Scientist: The target is 2-amino-4-hydroxy-6-hydroxymethyldihydropteridine diphosphokinase from Pseudoalteromonas luteoviolacea.

Target sequence: MAEIYISIGSNVDRERHFKNGLTALIEHFPDYQHSNVYESEPVGFNGRNFFNSVFAASTDMSVEAVCKLLKKIERDNGRIHGDKKFSPRTLDLDLLLYDDLVCEQPAQLPRDEITKNAFVLLPLSEVGGHVTLPTTGETISAIWQNYSNPCQKLWKVEL

Starting minibinder: GLTDQEKAEILLEALMVAIYLSAEKYDETGDEKYLEMYDFFNDKAFKLLRTGYVEPDEFDKQLEMIIEKGKYDPEILKKVKKILKKLQ

Colleague: Every structure and outcome here is a prediction, not a measurement.

Scientist: With the binder mutation A8T, would the first candidate hold the target more firmly?

Colleague: No, about as firmly, the predictions say. Threonine rests against target F45 as alanine does. Binder N42 gains a backbone hydrogen bond, but Q5 and G52 lose theirs. The starting design remains the incumbent.

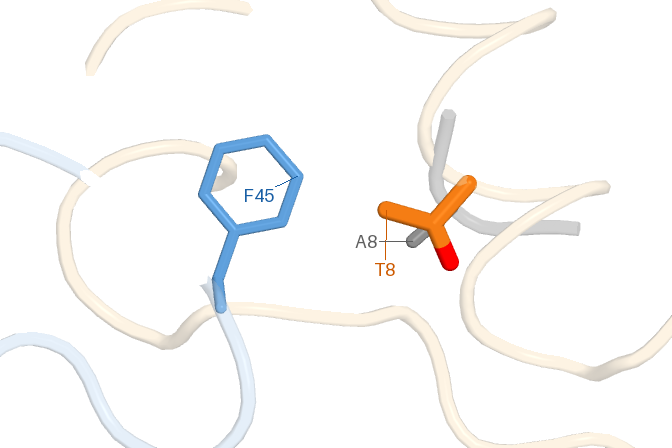
A8T beside target F45, with the old side chain gray, the new one orange and target residues blue. The close-ups each come from a single predicted structure, whose polar contacts are dashed; the text counts only contacts that most of the models share.

Scientist: What are D27E and I83V likely to do to binding?

Colleague: Likely nothing. The longer glutamate trades a salt bridge with target R79 for contact with target F86. Neither residue at binder position 83 steadily touches the target. Both mutations are dropped.

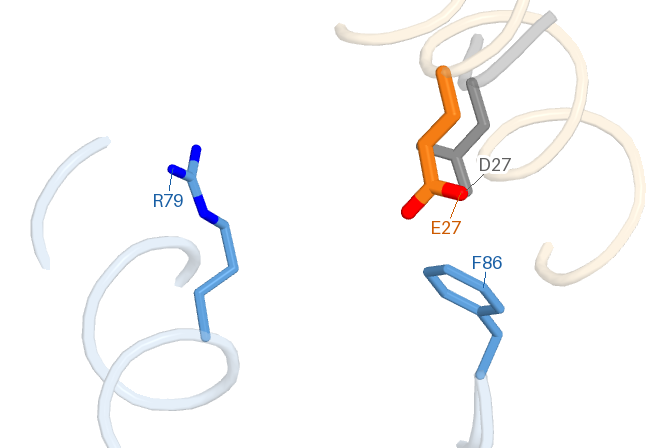
D27E with target R79 and F86.

Scientist: Is binding better after Y20K and K47V?

Colleague: Not better; it's predicted to be unchanged. Position 20 loses contact with target K85, and valine gives up K47's salt bridges to target D92 and D94. Those bridges may be dispensable, or offset by gains elsewhere. The incumbent stays.

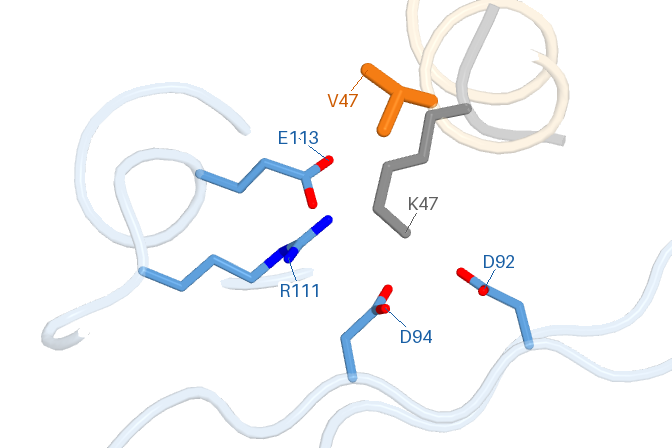
K47V with target D92, D94, R111 and E113.

Scientist: Will L49I and R50V let the binder engage more strongly?

Colleague: No, less strongly in the model, with no reliable placement. In the incumbent, L49 lies against target F45, while R50 contacts target F50 and F119 and pairs with D92 and E113. Valine lacks that reach and charge, a plausible cause, though L49I could contribute.

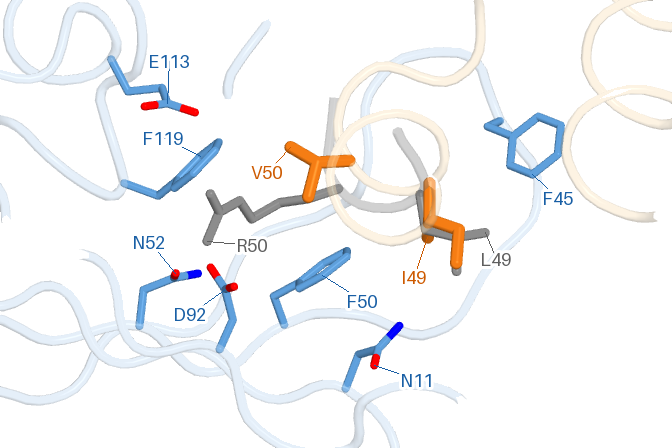
R50V and L49I with target F45, F50, D92, E113 and F119.

Scientist: Would D39Q and L49M give a firmer hold?

Colleague: No, a far weaker one is predicted, and the binder's position becomes uncertain. Neutral glutamine cannot replace D39's salt bridges to target R75 and R89, and methionine puts a more flexible chain by target F45. Their effects can't be separated.

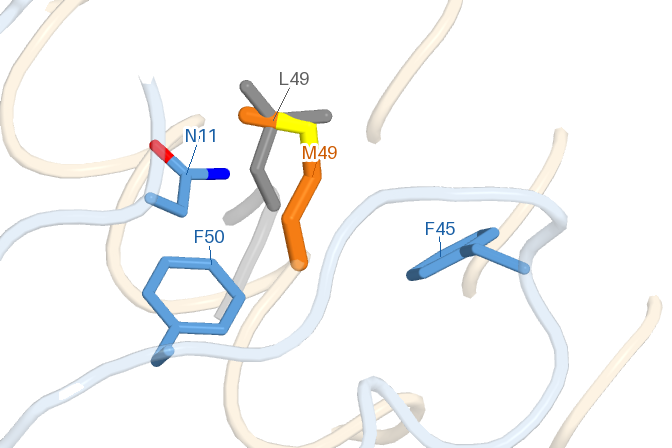
L49M with target N11, F45 and F50.

Scientist: What should D43Y and K47A do to binding?

Colleague: Likely diminish it, leaving no dependable complex. Binder D43 sits near the like-charged target D92 and D94, so replacing it might seem helpful. But K47's bridges to them go too. Since the K47V candidate tolerated that loss, I suspect tyrosine's bulk.

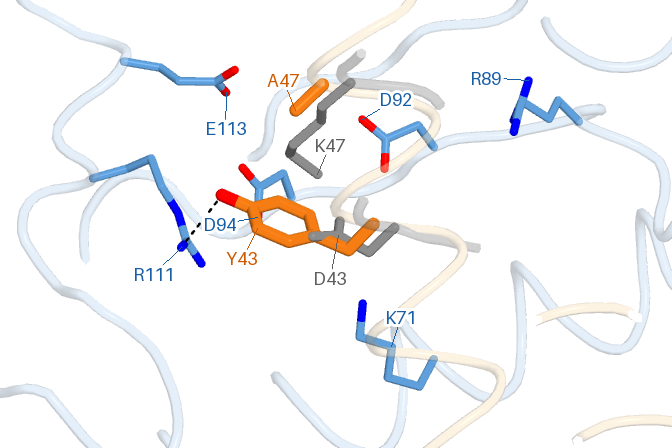
D43Y and K47A with target K71, R89, D92 and D94.

Scientist: Is binding better after E24Y and T51I, or not?

Colleague: Not better; the prediction is about level. Tyrosine makes a new contact with target F86, and position 51 now forms a backbone hydrogen bond with target V43. Binder K47 loses its salt bridges, however. Neither mutation is kept.

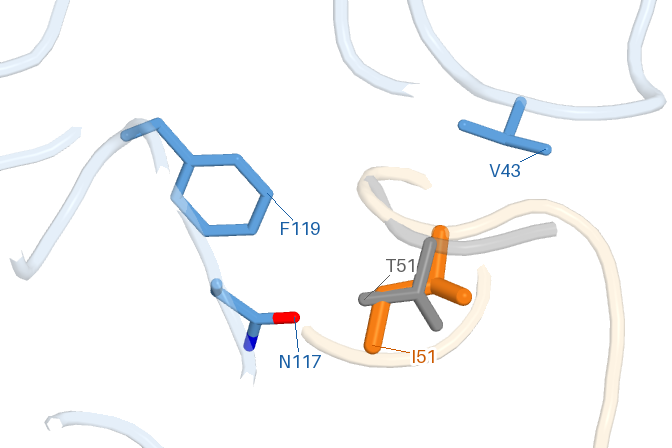
T51I with target V43, N117 and F119.

Scientist: Will E9W and I19S strengthen engagement?

Colleague: No, it's expected to weaken, with no trustworthy arrangement. Binder E9 only grazes target F45, and I19 brushes target S87 and P88. Such light contacts don't explain the decline.

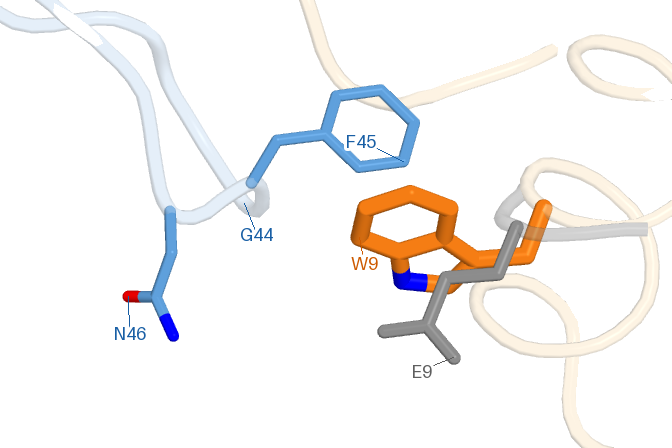
E9W with target G44, F45 and N46.

Scientist: Given Y38L and R50D, would the binder hold more firmly?

Colleague: No, far less firmly by prediction, and it finds no settled position. Leucine removes the aromatic ring that meets target F86. Aspartate puts negative charge where R50 pairs with target D92 and E113, which probably repels them. Either could matter.

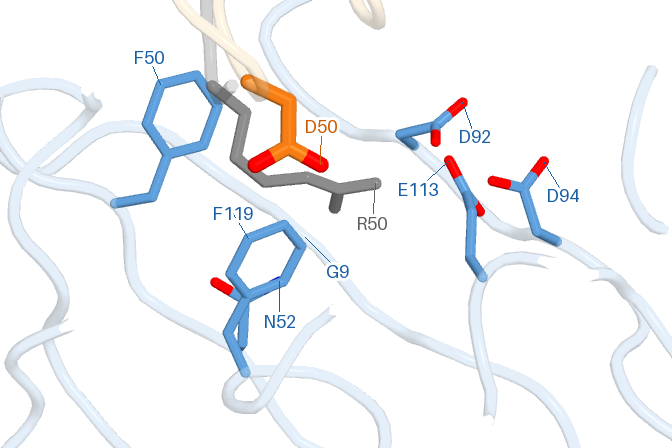
R50D with target F50, D92, D94, E113 and F119.

Scientist: What are K47R and E55R likely to do?

Colleague: Likely enhance binding greatly. Position 47 leaves target D92 and D94 to form a salt bridge with D112 and lie against E113, despite positive R111 and K116 nearby. Binder position 55, previously without a steady partner, now contacts target K116 and hydrogen-bonds to its backbone. Arginine's reach may help at both sites, but the credit belongs to the pair. This becomes the incumbent.

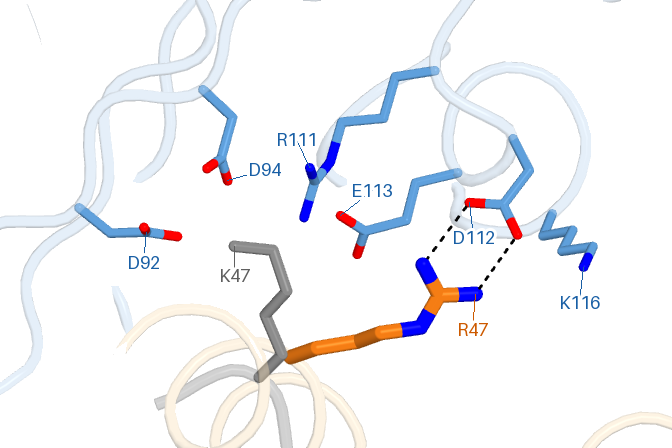
K47R with target D92, D94, R111, D112, E113 and K116.

Scientist: Is binding better after Q5L and Y38R?

Colleague: No, it's predicted to be far worse, without a credible placement. The incumbent's Q5 touches target G44 and F45. Its Y38 lies against target R75 and F86 and hydrogen-bonds to the S87 backbone. Arginine might be repelled by R75, though leucine's part is unknown.

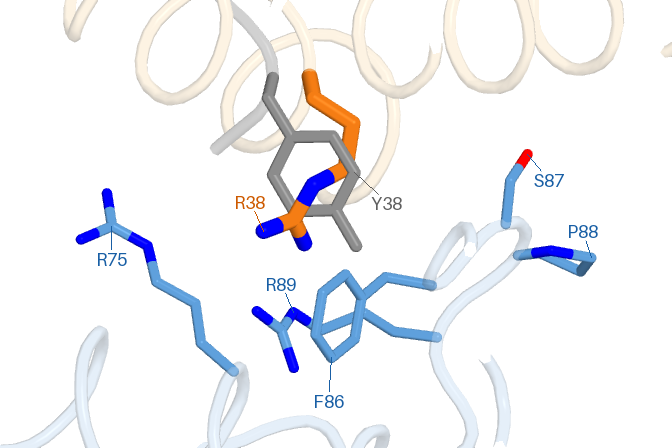
Y38R with target R75, F86, S87, P88 and R89.

Scientist: Will D39R alone let it engage more strongly?

Colleague: No, far less strongly in the model, with no convincing complex. D39 contacts target K71 and forms a salt bridge with R75. Reversing its charge presumably turns attraction into repulsion, and the D39Q candidate also fits a need for acid here.

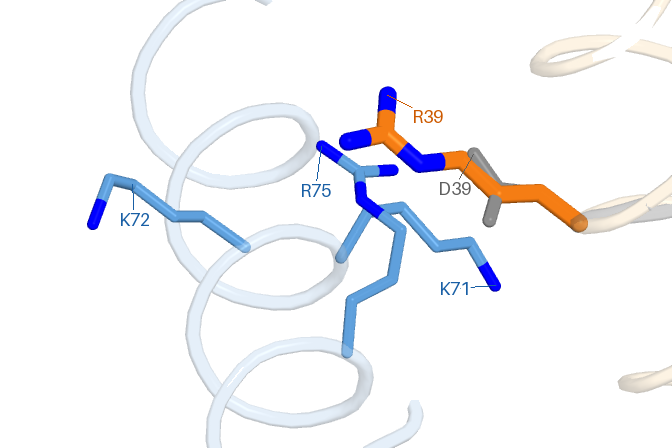
D39R, laid onto the earlier design's pose, with target K71, K72 and R75.

Scientist: Would Y38E and N42E tighten the hold?

Colleague: No, it's predicted to be far looser, and the pose is uncertain. Acids might seem suited to target R75 and R89, but they replace Y38's ring and the amide of N42, which hydrogen-bonds to the R89 backbone. Every candidate lacking Y38 fares badly, though always with a second mutation.

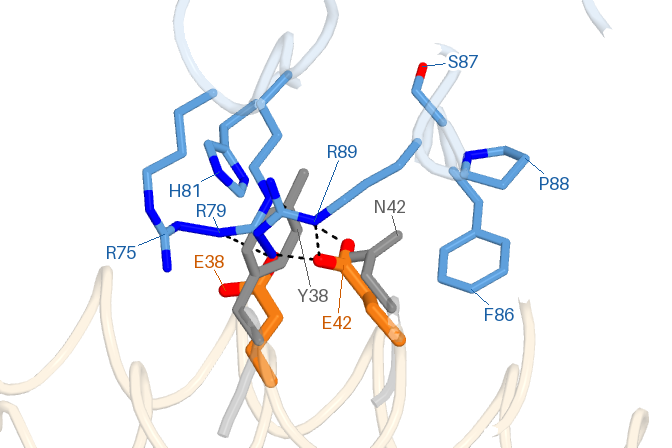
Y38E and N42E with target R75, F86, S87 and R89.

Scientist: What's Q5I likely to do to binding?

Colleague: Likely enhance it. Isoleucine touches target G44 and F45 just as glutamine does, so the contacts alone don't explain the gain. A branched, nonpolar side chain may fit that aromatic ring better. The mutation joins the incumbent.

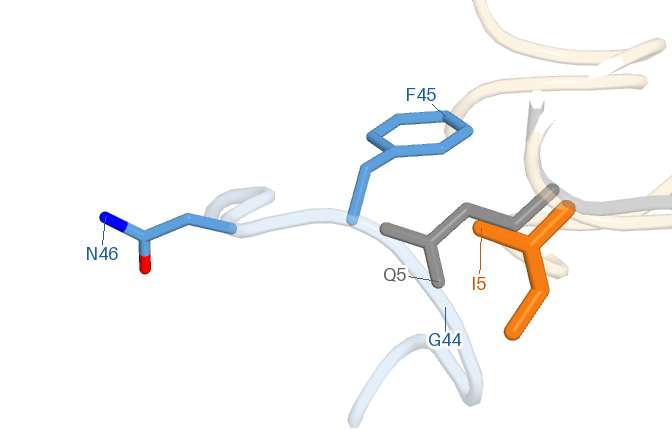
Q5I with target G44, F45 and N46.

Scientist: Is binding better after Y20Q and R47D?

Colleague: No, the prediction is worse. Position 20 has no steady contact before or after. Aspartate at 47 gains a salt bridge with target R111, but loses the one with D112 and sits near acidic D94 and E113. Binder R55 also loses a hydrogen bond to target N117. The charge reversal seems the likelier cause, and the incumbent stands.

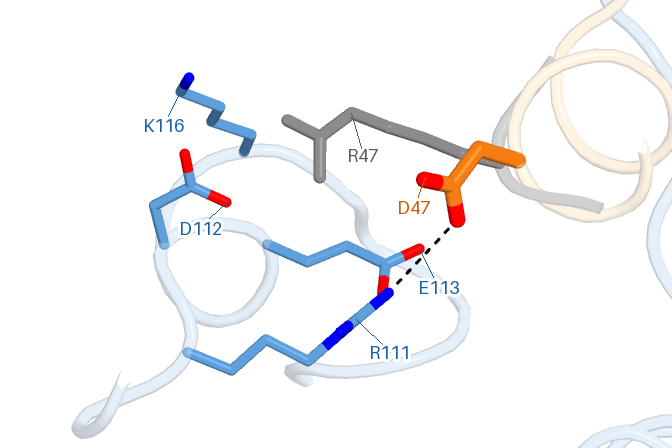
R47D with target R111, D112, E113 and K116.

Scientist: Will L48I and T51L let the binder engage more strongly?

Colleague: Yes, more strongly in the model. Isoleucine settles against target F45, which leucine only skims. Position 51 shifts its side-chain contact from target F119 to V43, keeping its backbone hydrogen bond to V43 and adding one to G44. Binder A8 loses touch with F45. A closer nonpolar fit along this loop may explain the pair's gain, and both are kept.

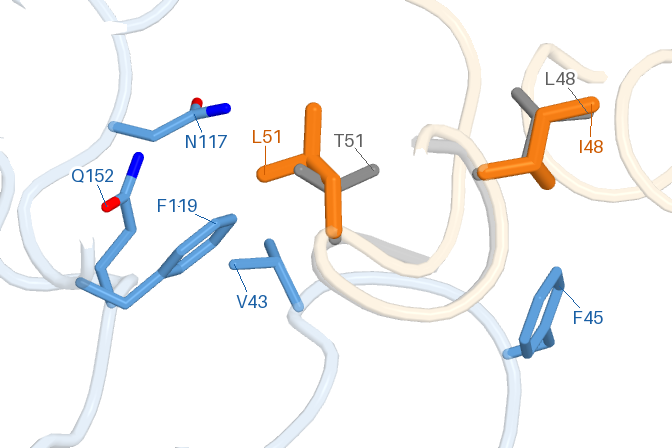
T51L and L48I with target V43, F45, N117 and F119.

Scientist: Which design is best overall?

Colleague: That one, carrying Q5I, K47R, L48I, T51L and E55R. It is predicted to bind far better than the start, with a confidently modelled interface.

Final sequence: GLTDIEKAEILLEALMVAIYLSAEKYDETGDEKYLEMYDFFNDKAFRILRLGYVRPDEFDKQLEMIIEKGKYDPEILKKVKKILKKLQ

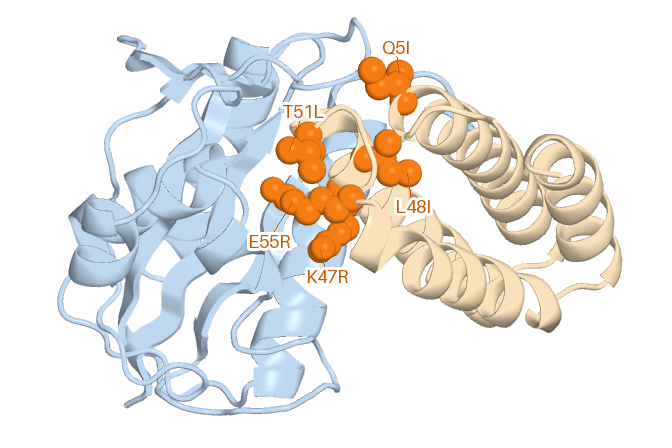
The final complex, with the target pale blue, the binder pale orange and side chains that differ from the start as orange spheres.

Scientist: So what does this target want from a binder?

Colleague: The predictions favor nonpolar side chains at binder positions 5, 12, 48, 49 and 51 around the target's V43 to F45 loop, supported by backbone hydrogen bonds. They favor aromatic F46 against target F50, and Y38 and N42 along the target's S87 to R89 stretch.

They also favor an acid at binder position 39 facing target K71 and R75, with arginines at 50 for target D92 and D94, at 47 for D112, and at 55 for the K116 backbone. They argue against reversing the charge at 39, most clearly, and probably against acids at 47 or 50, bulk at 43, or losing Y38, though those cautions rest on paired mutations.